# A nanobody against a tachylectin 2 domain protein

The target was a tachylectin 2 domain-containing protein from Kitasatospora aureofaciens, and the sequence used may represent one domain of it.

Target sequence: MRGARDRGRVALYTGAGDGWTQVRGATDRVFTSRTTLYATDLTTGDIEQYDRGRGTWTRIGGPGATFAATDDHLYGVSPDHSGVFEYTGANGAWTEIGGPVAP

The site combined strands and loops. The target's strands supplied charged Asp46 and Arg59 and aromatic Phe67, Phe85 and Trp94, while its loops included Leu42 to Thr44, Gly62 to Gly64 and Ser78 to Asp80. The binder was a nanobody of 116 residues.

Starting design: QVQLVESGGGLVRTGGSLRLSCAASGSLSNAIYIKWYRQAPGLQREWIATISRDGNTKYASSVEGRFTGSRENEETVYLYLNNLEPEDTAVYYCEVDYSNSFKYYWGQGTQVTVSS

Predicted complex (target, then binder):
């Protein structure tokens, strides 16, 4: 999935020409995977996931120190750096996969 | 797992005041943020306030100057609603974010209805 952030807004590439559709405002960072978008909210810091079928965003977690997406997975470092977590893909659930990391 | 219970909602006239409470079933000492949201019928849930662990507060522009959040102790947070307007009619939710995970918890909500 191809997305881009511009002036705090996020757009999704339509697949044709110069076509882009804005799918979010008020965004701090965007992360793309093969099939979805994730974004951190500029105001709340919440990590959210784009629901392409509904055209809406769903909160999947609270703020983190950092996040990273691969083609298939989303990872986050807890705010206190005590752990690294992988998003399970459903219901706002995360699995701890590693311990403390340097700040 | 912590459970949150909001209370203090009710029916109030324009210009009135209410105090909402958020009571936790356990300690909030690890909560990095306590947030208040509201949801009017048919609308998306709206963030309105954040109370940080260090005591700092932030408010949405729609409520700044009228609403005040405070952390009373390790189990209870208040939101003071002043100069209420009909547009403030909504279910109000508190929410907790933790410093050592991405888990977050919602209460069941408390209804605020502001009549003209």

Residues are numbered sequentially along each chain, not by an antibody scheme. All structures and outcomes here were computed, so they reflect predicted interfaces and not measured affinities. Each mutant was made from, and compared with, the best design so far.

## The tip of CDR3

For S99G, the predicted effect was negative. The binder's Ser99 had rested against the target's Asp80, with a hydrogen bond between their backbones. The mutant could not be placed reliably on the target. Glycine can still form such a bond, so added loop flexibility was a plausible cause.

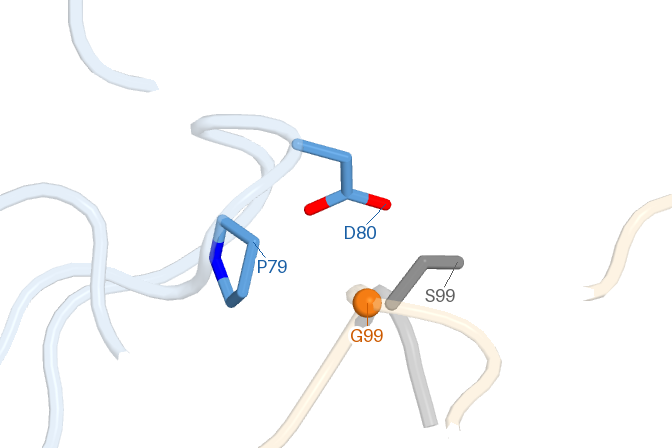
S99G beside the target's Pro79 and Asp80, with the old side chain gray, the new residue orange and target residues blue. In every panel, a dashed line is a polar contact in that particular model; some don't hold up in repeat predictions, and the text doesn't count them.

E95D/F102W underperformed in silico. The binder's Glu95 had formed a salt bridge with the target's Arg59, while its Phe102 had nestled among the target's Pro63, Gly64, Phe67, Gly76, Val77, Ser78, Phe85 and Trp94. No dependable binding mode emerged. A shorter acid might have fallen short, or a larger ring might have been crowded, but the two changes could not be separated.

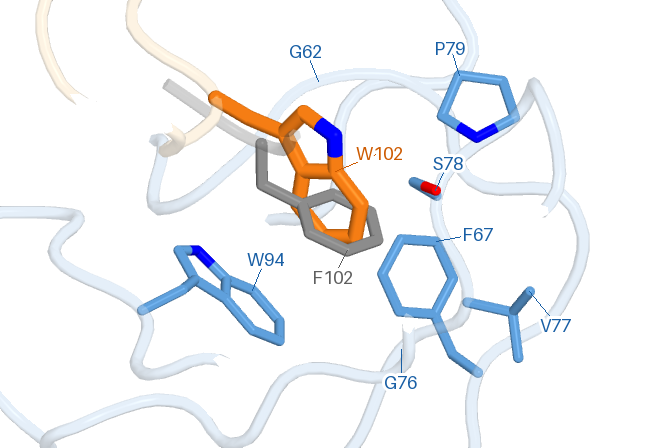
F102W with target residues including Phe67, Val77 and Trp94.

F102Y was predicted to destabilize the complex. The binder's Phe102 had filled that largely nonpolar pocket while hydrogen bonding, backbone to backbone, with the target's Gly62. Adding just a hydroxyl left the pose uncertain, suggesting that the pocket had no room or polar partner for it.

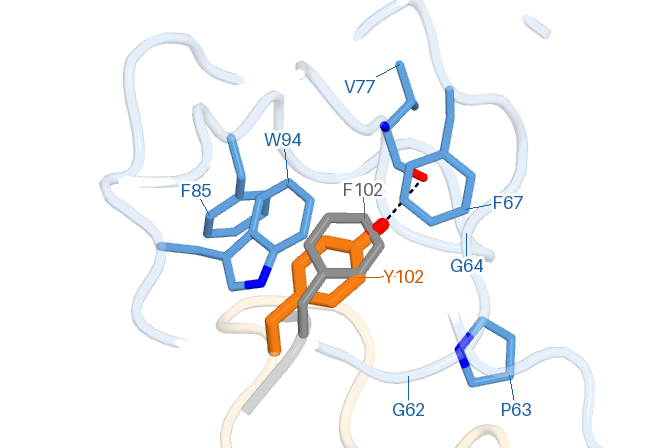
F102Y with the target's Pro63, Phe67, Phe85 and Trp94.

S99V made essentially no difference in silico and was not kept. Valine retained serine's packing and backbone hydrogen bond with the target's Asp80, so the hydroxyl appeared dispensable.

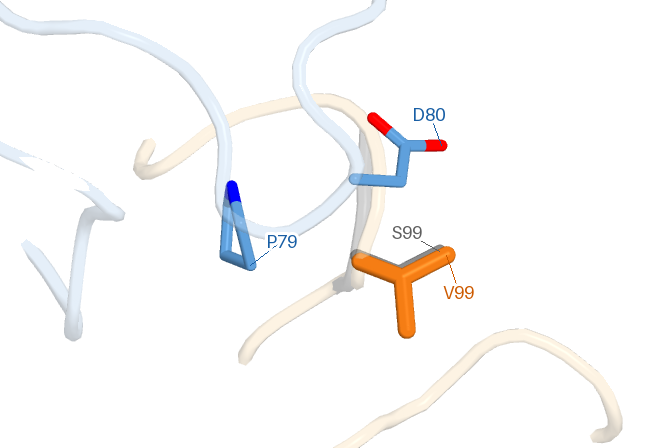
S99V next to the target's Pro79 and Asp80.

## Around the target's Asp46, Arg59 and Asp80

K35E had a negative predicted effect. In CDR1, the binder's Lys35 had formed a salt bridge with the target's Asp46 and a hydrogen bond to the backbone of its Thr44, despite lying near the positive Arg59. The mutant's placement was unreliable. Glutamate might have suited Arg59, but probably sacrificed both bonds and repelled Asp46.

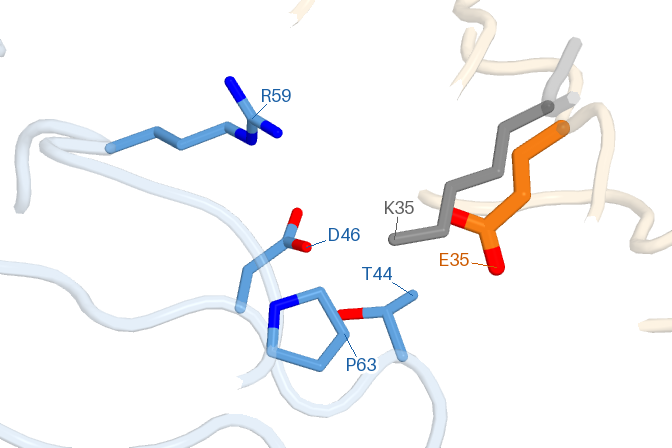
K35E with the target's Thr44, Asp46 and Arg59.

Y104K underperformed in silico. The binder's Tyr104 had lain against the target's Arg59 and Gly61 and hydrogen bonded to the Arg59 backbone. Lysine gave no convincing pose, perhaps because it replaced a broad ring with a positive charge beside arginine.

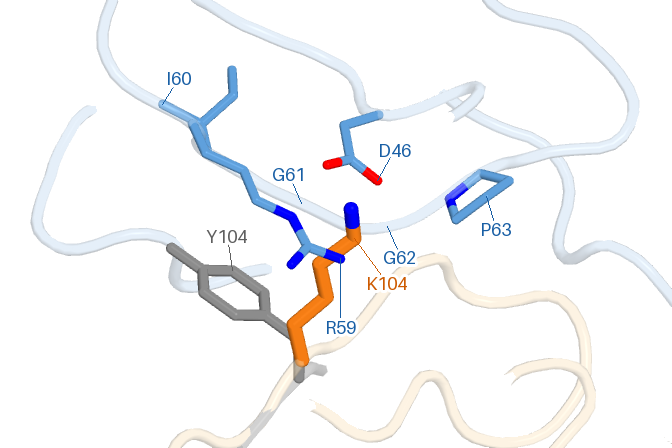
Y104K laid onto the earlier design's pose, near the target's Arg59, Ile60 and Gly61.

The N100G mutant was predicted to destabilize the complex. The binder's Asn100 had only grazed the target's Ser78, Asp80, Ser82 and Phe85, yet the pose became uncertain without it. Such light contacts did not explain the loss, which may have involved the shape of CDR3.

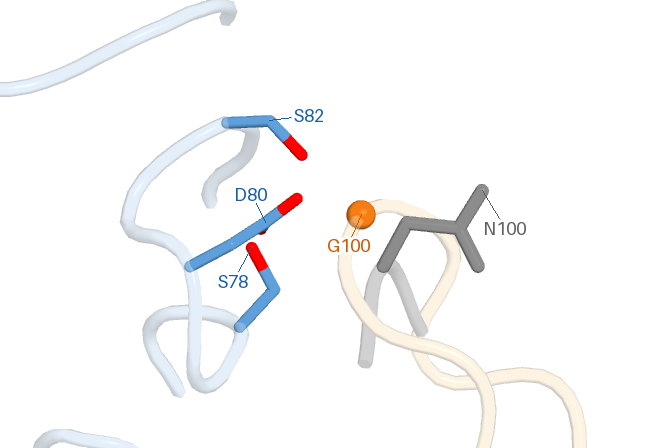
N100G near the target's Ser78, Asp80 and Ser82.

With E95R, the predicted effect was negative. The binder's Glu95 had both packed against and paired with the target's Arg59. The model could not settle on an arrangement for the mutant, consistent with an attraction having become a repulsion.

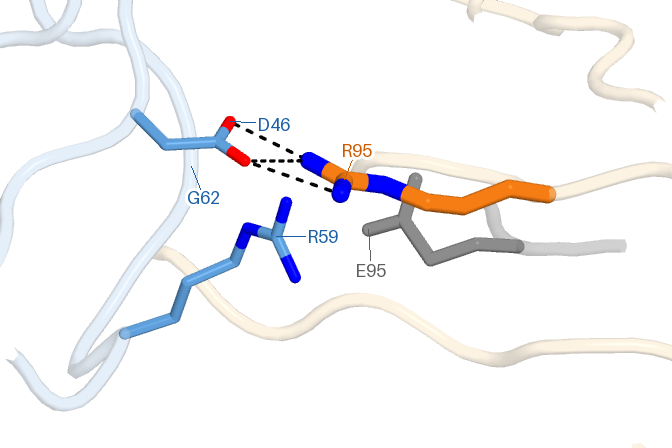
E95R with the target's Asp46, Arg59 and Gly62.

S99A was predicted to stabilize the complex greatly and became the best design so far. Alanine kept the same packing and backbone hydrogen bond with the target's Asp80, so contacts alone did not account for the gain. Given the glycine and valine results, a methyl group may have restrained the loop without serine's polarity or valine's branching.

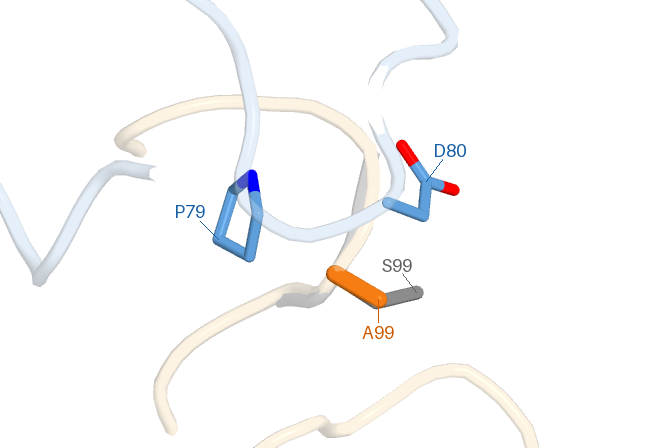
S99A beside the target's Pro79 and Asp80.

## CDR1 and the sides of CDR3

Y33K, made with Ala99 in place, underperformed by a wide margin in silico. The binder's Tyr33 had packed against the target's Pro63, and the mutant lacked a trustworthy pose. Aromatic faces sit well on proline rings, an interaction that a flexible, charged lysine probably could not replace.

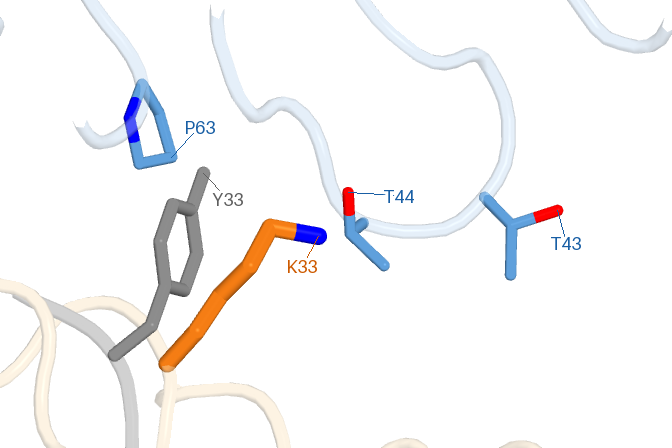
Y33K with the target's Thr43, Thr44 and Pro63.

The predicted effect of S101G was strongly negative. The binder's Ser101 had leaned on the target's Phe85, whereas glycine merely brushed Pro63, Ser78, Pro79 and Phe85. Besides removing that support, the change may have loosened the backbone next to the binder's Phe102.

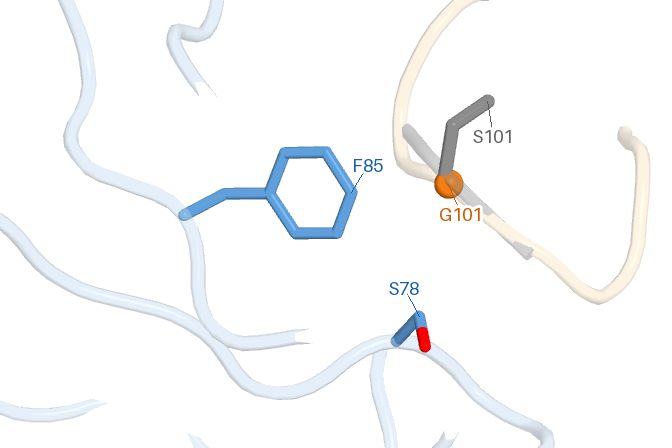
S101G near the target's Ser78 and Phe85.

Y104H was predicted to destabilize the complex severely. In the best design so far, the binder's Tyr104 simply packed on the target's Arg59 and Gly61. Histidine kept both contacts and added a hydrogen bond to Arg59. The binder's Gln44 also reached the target's Thr56, and its Trp106 reached Arg59. These additions left the loss unexplained, although a smaller, more polar ring may have covered this surface less well.

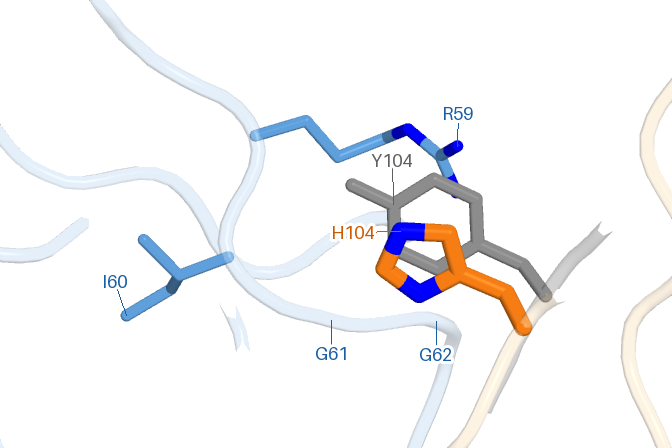
Y104H with the target's Arg59, Ile60, Gly61 and Gly62.

N100K underperformed in silico. Like asparagine, lysine only skimmed the target's Ser78, Asp80, Ser82 and Phe85, and it formed no salt bridge with Asp80. As with glycine here, the contacts offered little explanation, and asparagine may have mattered for loop conformation.

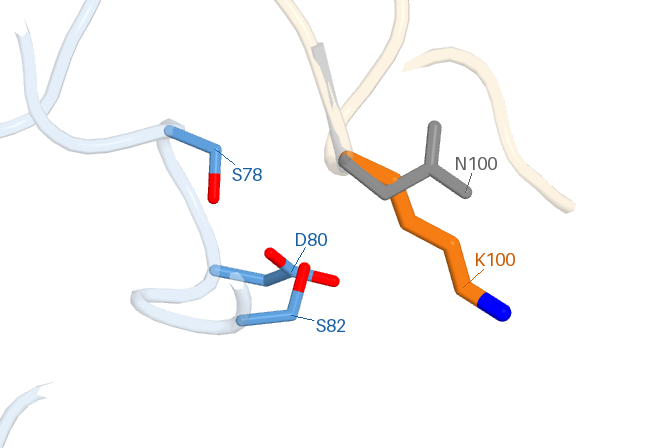
N100K near the target's Ser78, Asp80 and Ser82.

## The base of CDR3 and its neighbors

D97H had a negative predicted effect. The binder's Asp97 had formed a salt bridge with the target's Arg59 and packed on Pro63, while sitting near the like-charged Asp46. Histidine kept only the Pro63 contact. Elsewhere, the binder's Tyr37 gained a hydrogen bond to the target's Arg59, and its Lys35 stopped packing on Thr44. The salt bridge was apparently worth more than relief from the repulsion.

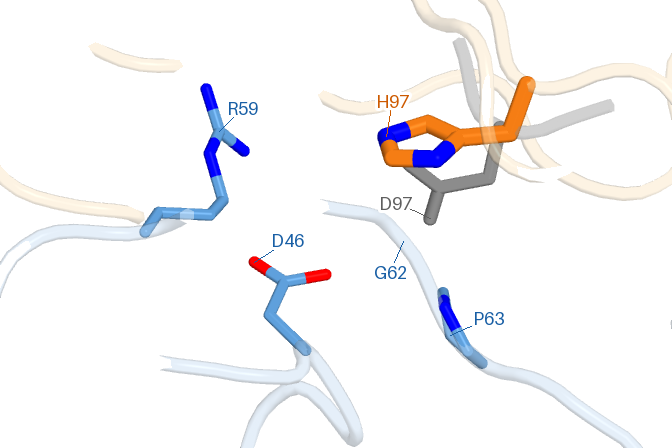
D97H with the target's Asp46, Arg59 and Pro63.

Y98F/Y104W outperformed the best design so far in silico, and both changes were carried forward. At binder position 98, either ring made only glancing contact with the target's Pro79. Trp104 extended tyrosine's packing on the target's Arg59 and Gly61 to include Ile60 and Gly92. Meanwhile, the binder's Tyr37 lost its hydrogen bond to the target's Asp46, and its Ser101 no longer packed on Phe85. Broader aromatic coverage would fit the lysine and histidine results at 104, but neither change was tested alone.

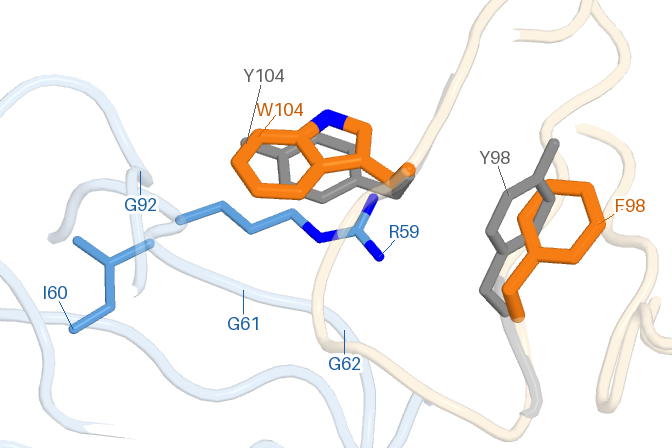
Y104W and Y98F, with target residues including Arg59, Ile60, Gly61 and Gly92.

F98L was predicted to stabilize the complex further and was kept. Leucine, like phenylalanine, scarcely met the target's Pro79. With no new contact to explain it, the benefit may have arisen within the binder's loop.

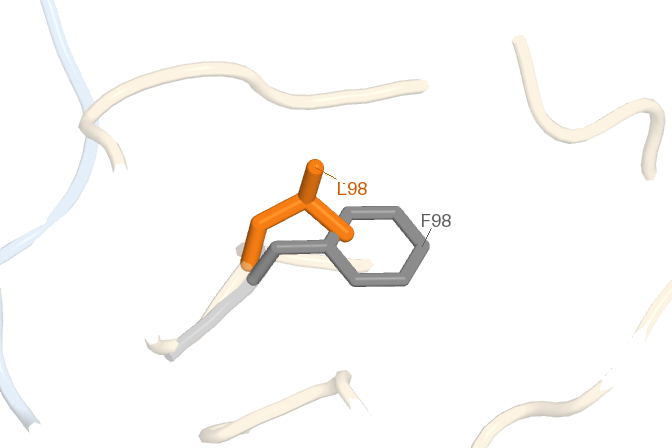
F98L, with no target residue close enough to be drawn.

The predicted effect of I32Y was neutral, so isoleucine stayed. The binder's Ile32 had packed on the target's Pro79, and tyrosine reached Pro63 as well. The extra contact brought no evident advantage.

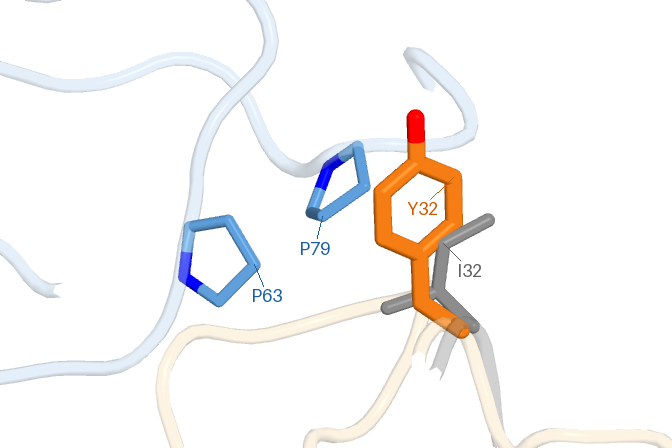
I32Y with the target's Pro63 and Pro79.

E95W underperformed badly in silico. The binder's Glu95 had still held its salt bridge with the target's Arg59, and tryptophan yielded no credible pose. Although aromatic rings can stack on arginine, this position seemed to need the negative charge.

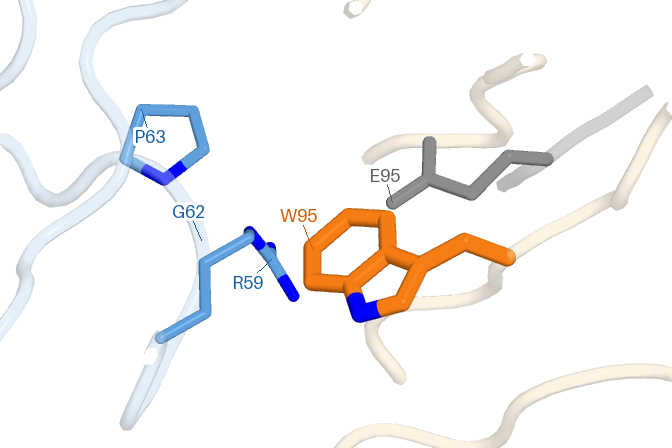
E95W with the target's Arg59, Gly62 and Pro63.

For E95F, the predicted effect was also strongly negative. The smaller ring likewise removed the acid that had paired with the target's Arg59, and the binding mode was again unresolved. Lost charge pairing, possibly with crowding, fitted both aromatic mutants.

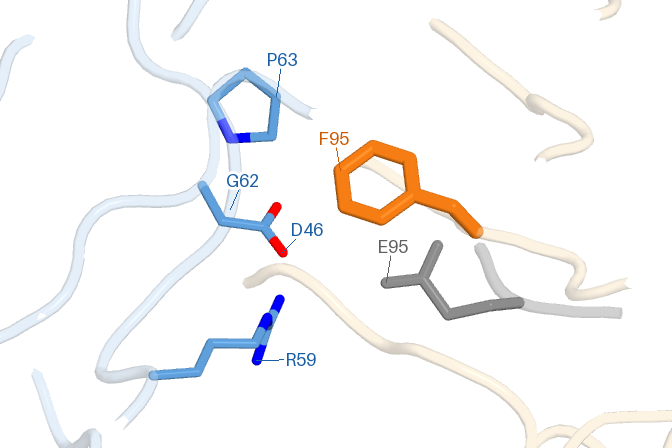
E95F with the target's Asp46, Arg59 and Pro63.

## What the target wants from a binder

The best design overall carried Y98L/S99A/Y104W. It far outperformed the starting design in silico, and its interface was modelled with confidence.

Final design: QVQLVESGGGLVRTGGSLRLSCAASGSLSNAIYIKWYRQAPGLQREWIATISRDGNTKYASSVEGRFTGSRENEETVYLYLNNLEPEDTAVYYCEVDLANSFKWYWGQGTQVTVSS

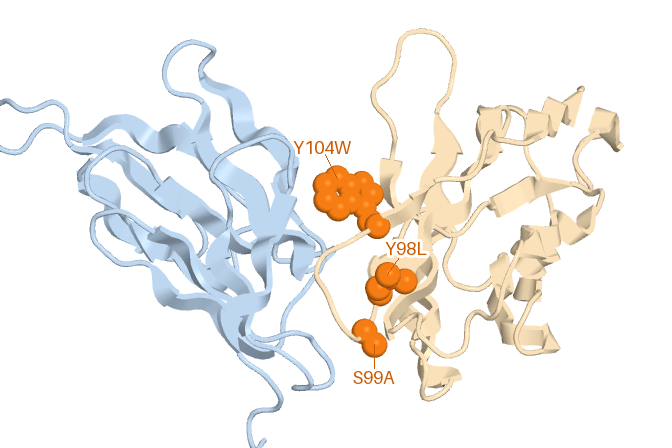
The whole final complex, with the target pale blue, the binder pale orange and side chains that differ from the start as orange spheres.

The predictions favored a binder anchored by Phe102 in the pocket formed around the target's Phe67, Val77, Phe85 and Trp94. They also favored complementary charges, with the binder's Glu95 and Asp97 facing the target's Arg59, and its Lys35 facing Asp46. Aromatic cover came from the binder's Tyr33 on the target's Pro63 and from a large ring at 104 over Arg59 to Gly61, although tryptophan's benefit was seen only in a pair of changes. The binder's Trp47 and Lys58 contacted the target's Thr43 loop but were never varied.

Within CDR3, the predictions preferred leucine at 98 and small alanine at 99, where the backbone bonded to the target's Asp80, with Asn100 and Ser101 retained. They disfavored glycine at 99 to 101, a hydroxyl on the ring at 102, reversed or removed charges at the salt bridges, lysine at 33, 100 or 104, and histidine at 104. Additional contacts alone did not reliably improve predicted binding.